The target is a Knr4/Smi1-like domain-containing protein from Snodgrassella.

Target sequence: MKHISKNDVINLIEQNQNLVDFGTAEDAVSTLHIKKAEDFLGLPFTDSYKWFLNHYTGGSICGDEIFSLYEGFDYYDSYNFNTDIAYSGDIVYHHIIKLKNKLRTDKQLFMFHSDIDGEFFFDYTKYENNECPIYIYWSEDESMFYAQNFLEFLYKRIKECQ

Starting nanobody, numbered sequentially along the chain: EVQLVESGGGLVQAGGSLRLSCAASGFTLRGYTSTWYRQAPGKEREWVAAIGSGSIIIYADSVKGRFTISRDNSKNTVYLQMNSLKPEDTAVYYCNVIRRRSSKSTEEYWGQGTQVTVSS

Folding the sequences together gives this model.
């Protein structure tokens, strides 16, 4: 796959609504909340991931969750981290918990979990032109390239669960 | 009908072990954050262990190294393995599951609880 456009992804989602459980733009977090998340992480979200957040909010592909943002989650309130793990689908919450447990580095932003296939992450050591490639840990110590950006990730993942 | 049913509680001597189960029916546990809470007589209910999105697991400090939470999606069941039990672990243990789709949409269910009594 050389290039996946936003329209390619939109069309694939529309044709496969039984395979995804996404939100809508009406439920999307504000631009202000996105900036708060980026500031807290010290990492810019990629253009393709922000596009997804703005149009679809978050959700799942074939039962596997894409980590997203929750407007009500206050990253600076340590009480929320300790008392409301229901925010574990928040990409910032997930990242911080992984760092606390020293499982991964701060340059690996995990955004998708498959119980069968493994854990997917943006590799920020290769951030370029407002995009990141996506890698997958299929075992504890082994990772491999999966997609060039989040649009290709979405397209490829939906196709694979058809 | 949606149900969560806890089991596996009982009376055990200090230093012993118990395994709690929380079986879901009427919905699929996959996609929910599952949490064990406990409440001793006269005390506030407190968070014990949780397993959430991406199988992220956290424990309260008082149980770290002694308790293990796990989830078996094929059996639609969450477990709490409790080892090296102490009298202060005596409580009713509750299973909670919650799913947040957005800031406006939350689905939450509670079980009825199961008694754990640890004798000295």
């Amino acid at each position: 796959m050389k290039h996946i456009s936003k329209n390619d992804v939109i069309n694939l989602i529309e044709q496969n609504q039984n395979l995804v459980d996404f939100g809508t733009a009406e439920d999307a977090v504000s631009t202000l909340h996105i900036k708060k998340a980026e500031d807290f992480l010290g990492l810019p979200f990629t253009d393709s991931y922000k596009w997804f957040l703005n149009h679809y909010t978050g959700g799942s592909i074939c039962g596997d969750e894409i980590f997203s943002l929750y407007e009500g989650f206050d990253y600076y309130d340590s009480y929320n981290f300790n008392t409301d793990i229901a925010y574990s689908g928040d990409i910032v919450y997930h990242h911080i918990i992984k760092l606390k447990n020293k499982l991964r580095t701060d340059k690996q932003l995990f955004m998708f979990h498959s119980d069968i296939d493994g854990e997917f992450f943006f590799d920020y050591t290769k951030y370029e032109n407002n995009e990141c490639p996506i890698y997958i840990y299929w075992s504890e110590d082994e990772s491999m390239f999966y997609a060039q950006n989040f649009l290709e990730f979405l397209y490829k993942r939906i196709k694979e669960c058809q | 009908e949606v149900q969560l049913v806890e089991s596996g509680g009982g009376l055990v001597q200090a230093g012993g072990s118990l395994r709690l189960s929380c079986a879901a029916s009427g919905f699929t546990l996959r996609g929910y954050t599952s949490t064990w809470y406990r409440q001793a007589p006269g005390k506030e209910r407190e968070w014990v262990a949780a397993i959430g999105s991406g199988s992220i697991i956290i424990y309260a400090d008082s149980v770290k190294g002694r308790f293990t939470i796990s989830r078996d999606n094929s059996k639609n069941t969450v477990y709490l393995q409790m080892n090296s039990l102490k009298p202060e672990d005596t409580a009713v243990y509750y299973c909670n599951v919650i799913r947040r789709r957005s800031s406006k949409s939350t689905e939450e269910y509670w079980g009825q609880g199961t008694q754990v009594t640890v004798s000295s």

All structures and all gains or losses in binding are computational predictions, with no measurement to confirm them.

## Mutant 1: positions 33 and 100

Changing the binder's threonine 33 to lysine in CDR1 and arginine 100 to tryptophan in CDR3 is predicted to weaken binding. Neither the starting nanobody nor this mutant can be placed reliably on the target, so contacts cannot explain the difference. The start remains the parent sequence.

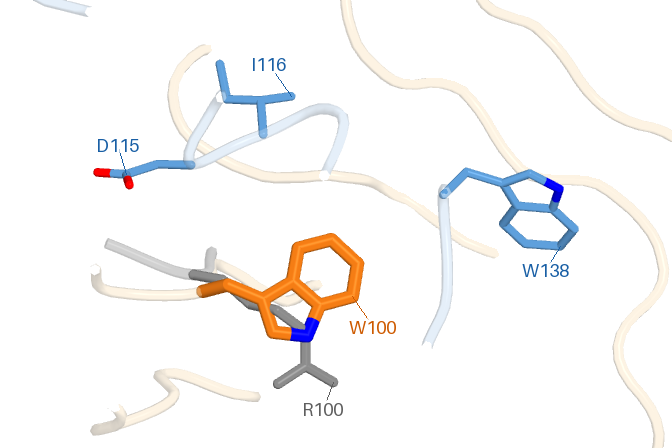
Arginine 100 to tryptophan near target Asp115, Ile116 and Trp138, with the old binder laid onto the new pose, the old side chain gray, the new one orange and target residues blue. Throughout, dashed lines are the polar contacts of just the one model drawn; the text goes by what most predictions agree on, which may be fewer bonds.

## Mutant 2: positions 53 and 54

With serine 53 to asparagine and glycine 54 to tyrosine, both in CDR2, the nanobody is predicted to bind worse. Both substitutions add bulk, but the pose is still too uncertain to show whether that matters. Neither is kept.

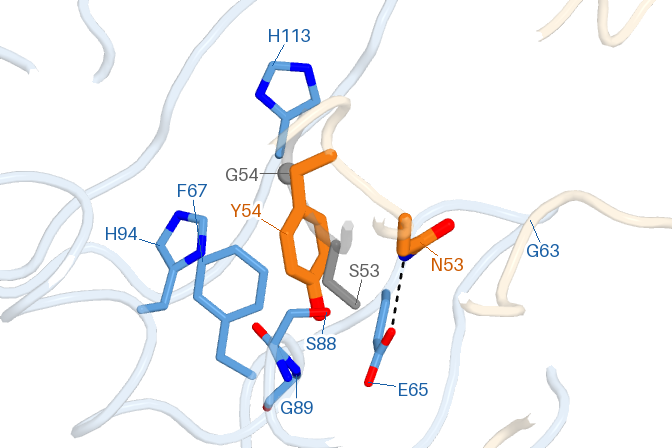
Serine 53 to asparagine and glycine 54 to tyrosine, with target Glu65, Phe67, Ser88 and His94.

## Mutant 3: positions 100 and 101

Arginine 100 to tryptophan and arginine 101 to glycine are together predicted to weaken binding. CDR3 loses two positive charges, though without a dependable pose we cannot assign them partners. The parent sequence stands.

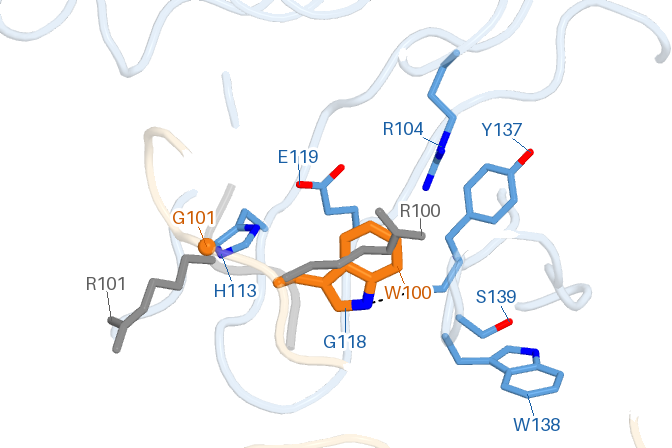
Arginine 100 to tryptophan and arginine 101 to glycine near target Glu119, Tyr137 and Trp138, with the old binder laid onto the new pose.

## Mutant 4: positions 33 and 101

Changing threonine 33 to tyrosine and arginine 101 to lysine is predicted to strengthen binding. A well-defined pose now appears. The binder's Tyr33 hydrogen-bonds to target Glu65 and Tyr70 and rests against target Glu65, Ile85 and Ala86. Tyrosine suits such a mixed patch because its ring can cover nonpolar surface while its hydroxyl reaches polar groups.

The binder's Lys101 has no consistent contact, so Tyr33 is the likelier cause, although the pair does not separate them. Both enter the parent sequence.

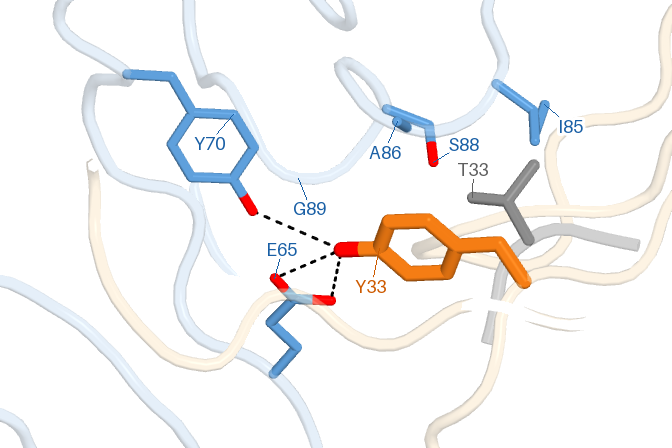
Threonine 33 to tyrosine, with target Glu65, Tyr70, Ile85 and Ala86.

## Mutant 5: positions 33 and 55

A mutant carrying tyrosine 33 to phenylalanine and, in CDR2, serine 55 to alanine is predicted to bind much worse. Its placement becomes uncertain, and it is dropped. Each substitution removes a hydroxyl. In the parent sequence, Tyr33 hydrogen-bonds to target Glu65 and Tyr70, whereas Ser55 only grazes target His113 and Asp115. This suggests that the tyrosine hydroxyl is the greater loss.

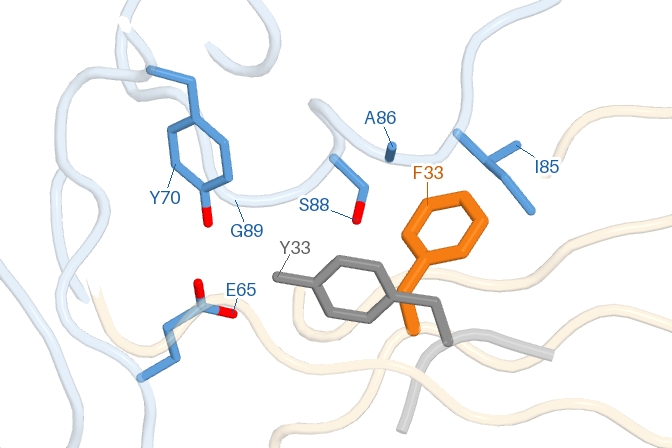
Tyrosine 33 to phenylalanine, with target Glu65, Tyr70, Ile85 and Ala86.

## Mutant 6: positions 55 and 102

Serine 55 to glycine, paired with serine 102 to glycine in CDR3, is predicted to strengthen binding. Binder position 55 gives up its marginal contacts. Position 102, which lay against target Asp27, now only brushes Asp27, Thr57 and Tyr70 of the target.

The new interaction is next door, where the binder's Ser103 forms a backbone-to-backbone hydrogen bond with target Asp27. Glycine permits backbone angles that other residues disfavor, which may let the loop settle better. This mutant becomes the parent sequence.

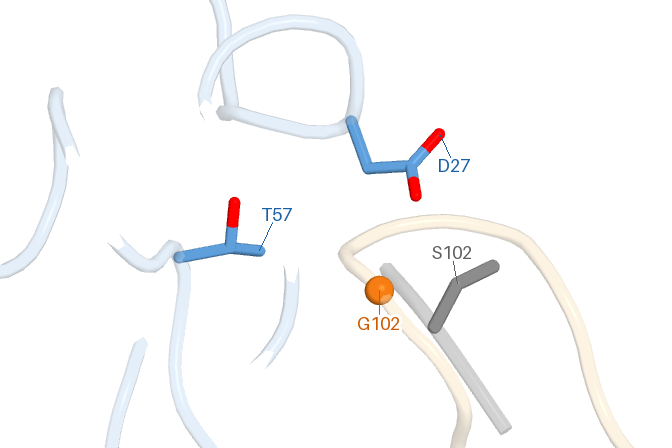
Serine 102 to glycine, with target Asp27 and Thr57.

## Mutant 7: positions 54 and 102

Substituting glycine 54 to isoleucine and glycine 102 to valine is predicted to weaken binding sharply. In the parent sequence, Gly54 lightly touches target Phe67, His94 and His113, and Gly102 also skims the surface. The mutant has no trustworthy pose and is discarded. Its beta-branched side chains may crowd these close approaches or restrict the loops.

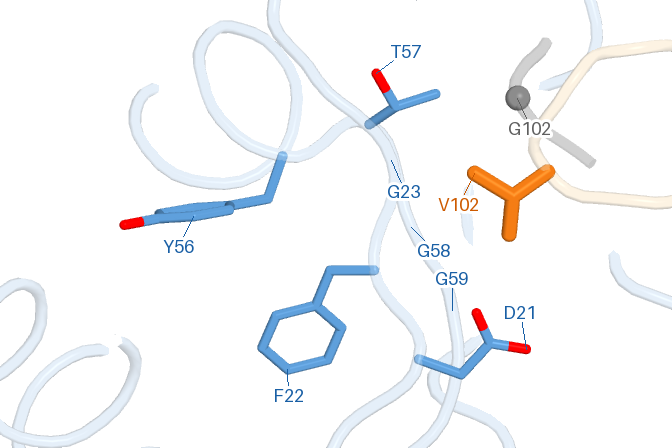
Glycine 102 to valine, with target Asp21, Phe22, Thr57 and Gly58.

## Mutant 8: positions 30 and 103

With arginine 30 to lysine in CDR1 and serine 103 to glycine in CDR3, the nanobody is predicted to bind better. Lys30 preserves the arginine's salt bridge to target Asp64 and its contact with target Gly63, and adds a hydrogen bond to the backbone of target Cys62. Gly103 gives up the serine's hydrogen bonds to target Asp27 and Glu71 and its packing against target Val29, and merely grazes target Tyr70.

Elsewhere, the binder's Ser53, Arg100 and Lys101 gain packing against target Glu65, Ala86 and Asp21, respectively, while its Ile98 leaves target Ala86 and its Lys104 leaves target Glu71. The benefit may come from this wider rearrangement and cannot be assigned to one substitution. Both join the parent sequence.

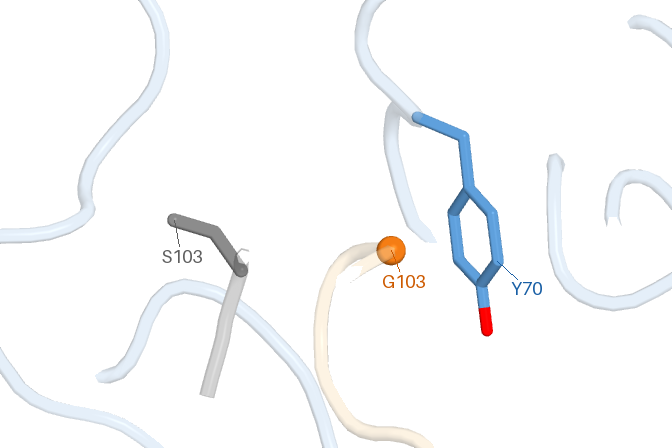
Serine 103 to glycine near target Tyr70, with the old binder laid onto the new pose.

## Mutant 9: positions 31 and 104

Glycine 31 to glutamate in CDR1 and lysine 104 to methionine in CDR3 are predicted to weaken binding greatly. The binder's Gly31 just reaches target Gly63, and its Lys104 lies against target Asp27, but the mutant cannot be positioned with confidence. Both substitutions make the binder more negative, plausibly a poor match for target Asp64 and Asp27 nearby. Neither is retained.

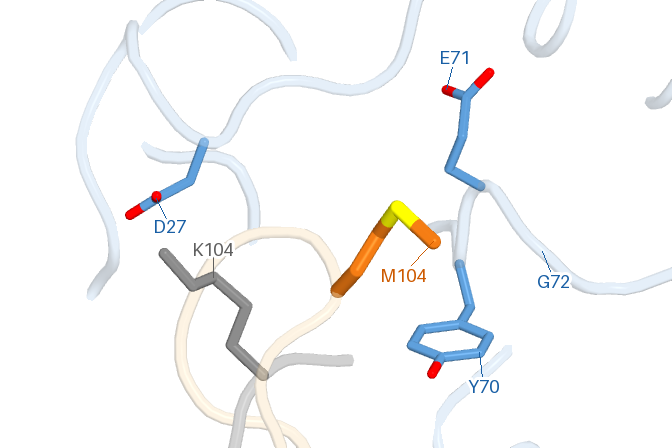
Lysine 104 to methionine, with target Asp27, Tyr70 and Glu71.

## Mutant 10: positions 33 and 102

Combining tyrosine 33 to lysine with glycine 102 to serine gives a mutant predicted to bind far worse. Its pose is unresolved, and the parent sequence stays. There, Tyr33 hydrogen-bonds to target Glu65, Tyr70 and the Gly89 backbone while covering target Ile85 and Ala86. Lysine could in principle pair with the glutamate, but it lacks the broad ring. Serine also adds a side chain where the binder's Gly102 skims target Thr57 to Gly59 and Ser68 to Tyr70, so either substitution may contribute.

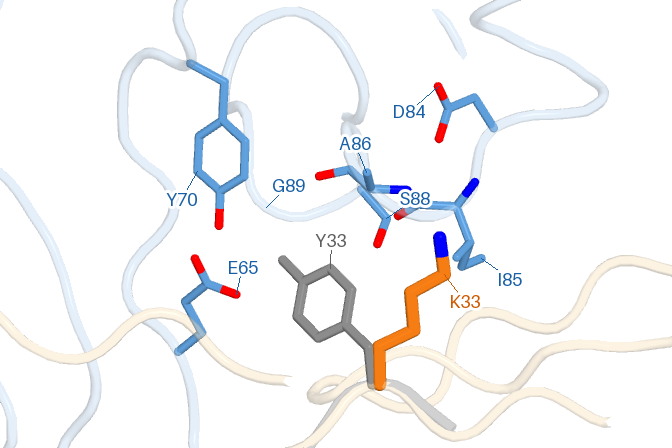
Tyrosine 33 to lysine near target Glu65, Tyr70 and Ile85, with the mutant laid onto the parent's pose.

## Mutant 11: positions 54 and 103

Changing glycine 54 to leucine and glycine 103 to methionine is predicted to weaken binding severely. Both glycines make only glancing contacts, the first with target Phe67, His94 and His113 and the second with target Tyr70. No reliable pose emerges with the larger residues, and the mutant is set aside. A residue that touches little may still matter for its small size or flexibility.

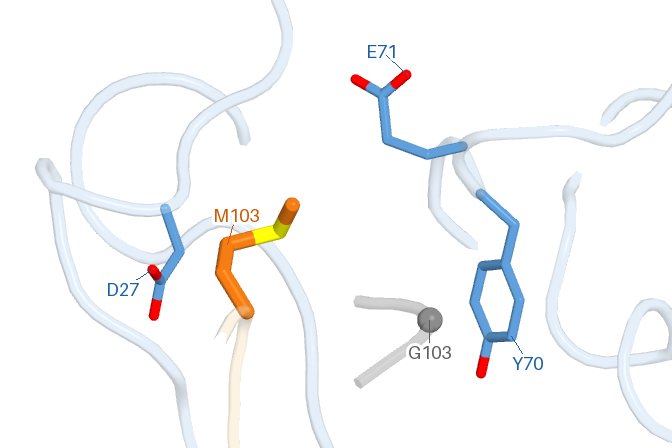
Glycine 103 to methionine near target Asp27, Tyr70 and Glu71, with the mutant laid onto the parent's pose.

## Mutant 12: positions 100 and 102

With arginine 100 to proline and glycine 102 to serine, the nanobody is predicted to bind worse. Binder position 100 trades contact with target Ala86 for target Tyr70. Ser102 engages more than the glycine, meeting target Thr57 and hydrogen-bonding to target Ser68. The binder's Ser53 also gains a hydrogen bond to the target Ser88 backbone, and its Ile98 regains target Ala86.

However, the binder loses the hydrogen bonds from Lys30 to target Cys62 and from Tyr33 to target Tyr70, along with Ser53's packing against target Glu65. These losses appear to outweigh the gains, and the parent sequence is unchanged.

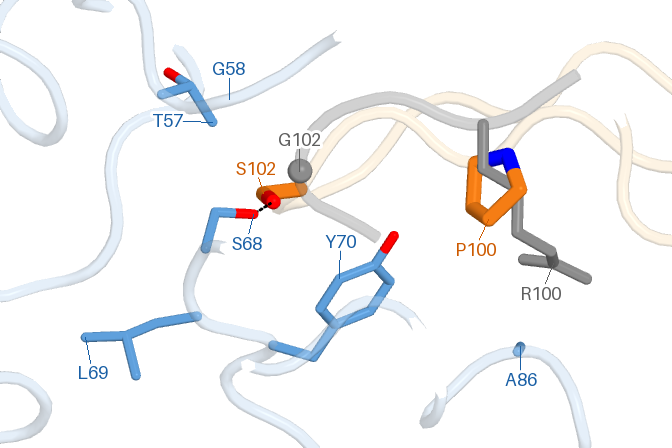
Arginine 100 to proline and glycine 102 to serine, with target Thr57, Ser68, Tyr70 and Ala86.

## Mutant 13: positions 30 and 53

Lysine 30 to asparagine plus serine 53 to tyrosine is predicted to weaken binding substantially. The pose becomes doubtful, and the pair is dropped. Neutral asparagine cannot reproduce the lysine's salt bridge to target Asp64. The binder's Ser53 nestles against target Glu65 and Ser88, hydrogen-bonding to the first through its side chain and to the second through its backbone. Tyrosine may be too large for that arrangement.

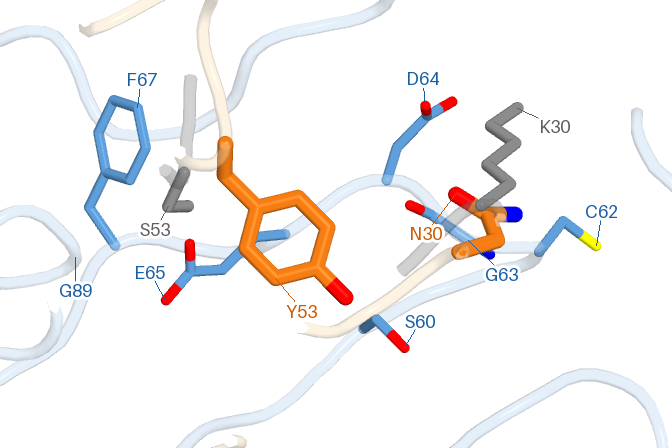
Lysine 30 to asparagine and serine 53 to tyrosine, with target Cys62, Gly63, Asp64 and Glu65.

## Mutant 14: positions 54 and 102

The mutant with glycine 54 to serine and glycine 102 to isoleucine is predicted to bind much worse. Two glycines that skim the target acquire side chains, and no clear pose remains. Even serine may be unwelcome at binder position 54, near target Phe67 and His94, but the isoleucine alone could account for the result. The parent sequence keeps both glycines.

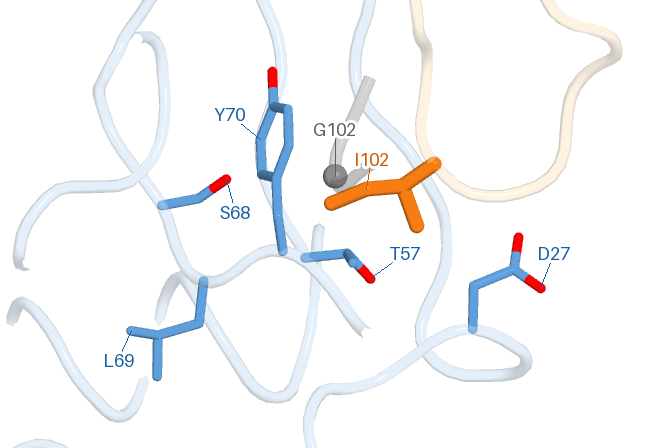
Glycine 102 to isoleucine, with target Thr57, Ser68, Leu69 and Tyr70.

## Mutant 15: positions 30 and 33

Changing lysine 30 to serine and tyrosine 33 to isoleucine is predicted to weaken binding greatly. Ser30 only brushes target Gly63, losing the bonds to target Cys62 and Asp64. Ile33 still covers target Ile85 and Ala86 but makes none of the tyrosine's hydrogen bonds.

The binder's Ser53, Gly103 and Lys104 gain hydrogen bonds to the target backbone, while its Trp47, Ser53 and Ile56 lose packing against target Thr83, Glu65 and Ser88, respectively. Apparently the retained nonpolar contact and new bonds cannot replace the polar anchors of CDR1. The mutant is not kept.

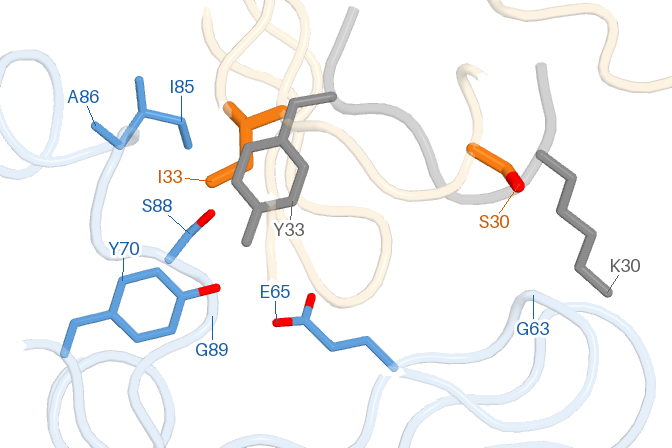
Lysine 30 to serine and tyrosine 33 to isoleucine, with target Gly63, Glu65, Ile85 and Ala86.

## Mutant 16: positions 30 and 99

With lysine 30 to histidine and, in CDR3, arginine 99 to glutamate, the nanobody is predicted to bind far worse. The salt bridges from binder Lys30 to target Asp64 and from binder Arg99 to target Asp21 disappear, and neither new residue holds a lasting contact. Histidine is mostly neutral and glutamate repels aspartate, so poorer charge matching is a likely cause. The binder's Tyr33 also loses its hydrogen bond to target Glu65, and its Trp47 and Ser53 lose packing. The parent sequence stands.

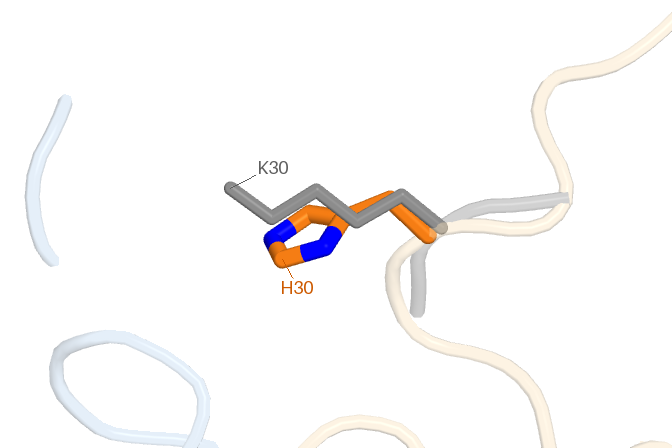
Lysine 30 to histidine, with the old binder laid onto the new pose and no target residue close enough to draw.

## Mutant 17: positions 56 and 102

Isoleucine 56 to phenylalanine in CDR2, together with glycine 102 to serine, is predicted to weaken binding sharply. The binder's Ile56 fits against target Ile85, Ser88, Tyr93 and His94, a helical surface that may not accommodate a rigid ring. The mutant's placement is uncertain, however, and losing the glycine in CDR3 could also contribute. Neither substitution is adopted.

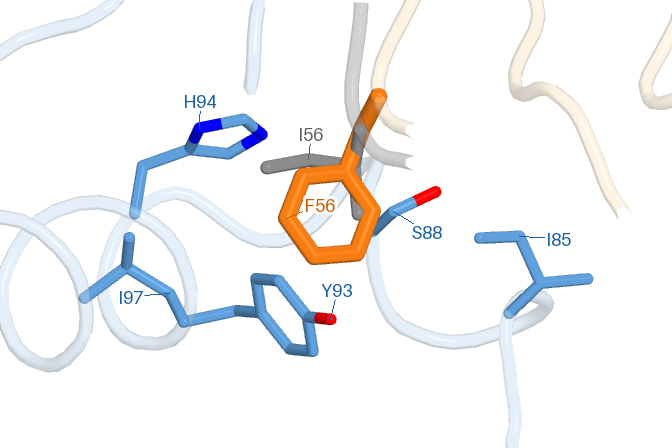
Isoleucine 56 to phenylalanine near target Ile85, Ser88, Tyr93 and His94, with the mutant laid onto the parent's pose.

## The final design and what the target wants

Mutant 8 is the best overall and is predicted to bind far better than the start, with a confidently modelled interface. It carries arginine 30 to lysine, threonine 33 to tyrosine, serine 55 to glycine, arginine 101 to lysine, serine 102 to glycine and serine 103 to glycine.

Final sequence: EVQLVESGGGLVQAGGSLRLSCAASGFTLKGYYSTWYRQAPGKEREWVAAIGSGGIIIYADSVKGRFTISRDNSKNTVYLQMNSLKPEDTAVYYCNVIRRKGGKSTEEYWGQGTQVTVSS

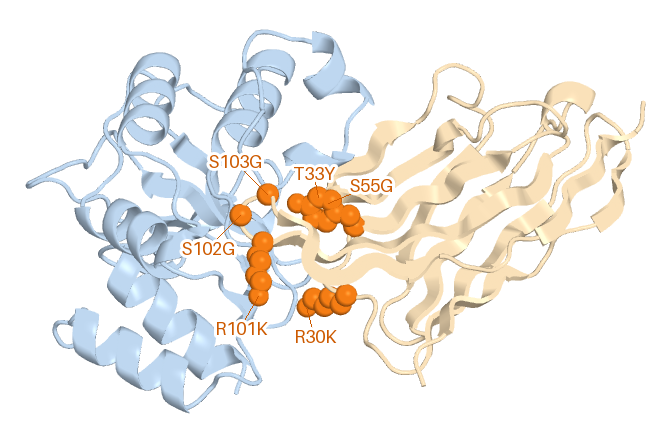
The final complex, with the target pale blue, the binder pale orange and side chains that differ from the start as orange spheres.

The predictions favor tyrosine at binder position 33, combining a ring for target Ile85 and Ala86 with hydrogen bonds to target Glu65, Tyr70 and Gly89. Nonpolar binder residues, namely framework Trp47 and CDR2 Ala50, Ile56 and Ile58, cover the surface around target Thr83 and Ile85. The binder's small, polar Ser53 engages target Glu65 and Ser88.

They also favor positive side chains facing the target's aspartates: binder Lys30 at target Asp64, binder Arg99 and Lys101 at target Asp21, and binder Lys104 beside target Asp27. Glycine is favored at binder positions 54, 55, 102 and 103, probably for clearance and backbone freedom.

The same predictions argue against removing the binder's Tyr33 hydroxyl, neutralizing or reversing its interface charges, enlarging its Ser53 or Ile56, or putting bulky residues at its positions 54, 102 and 103. Because every mutant carries two substitutions, each single-position preference remains an inference.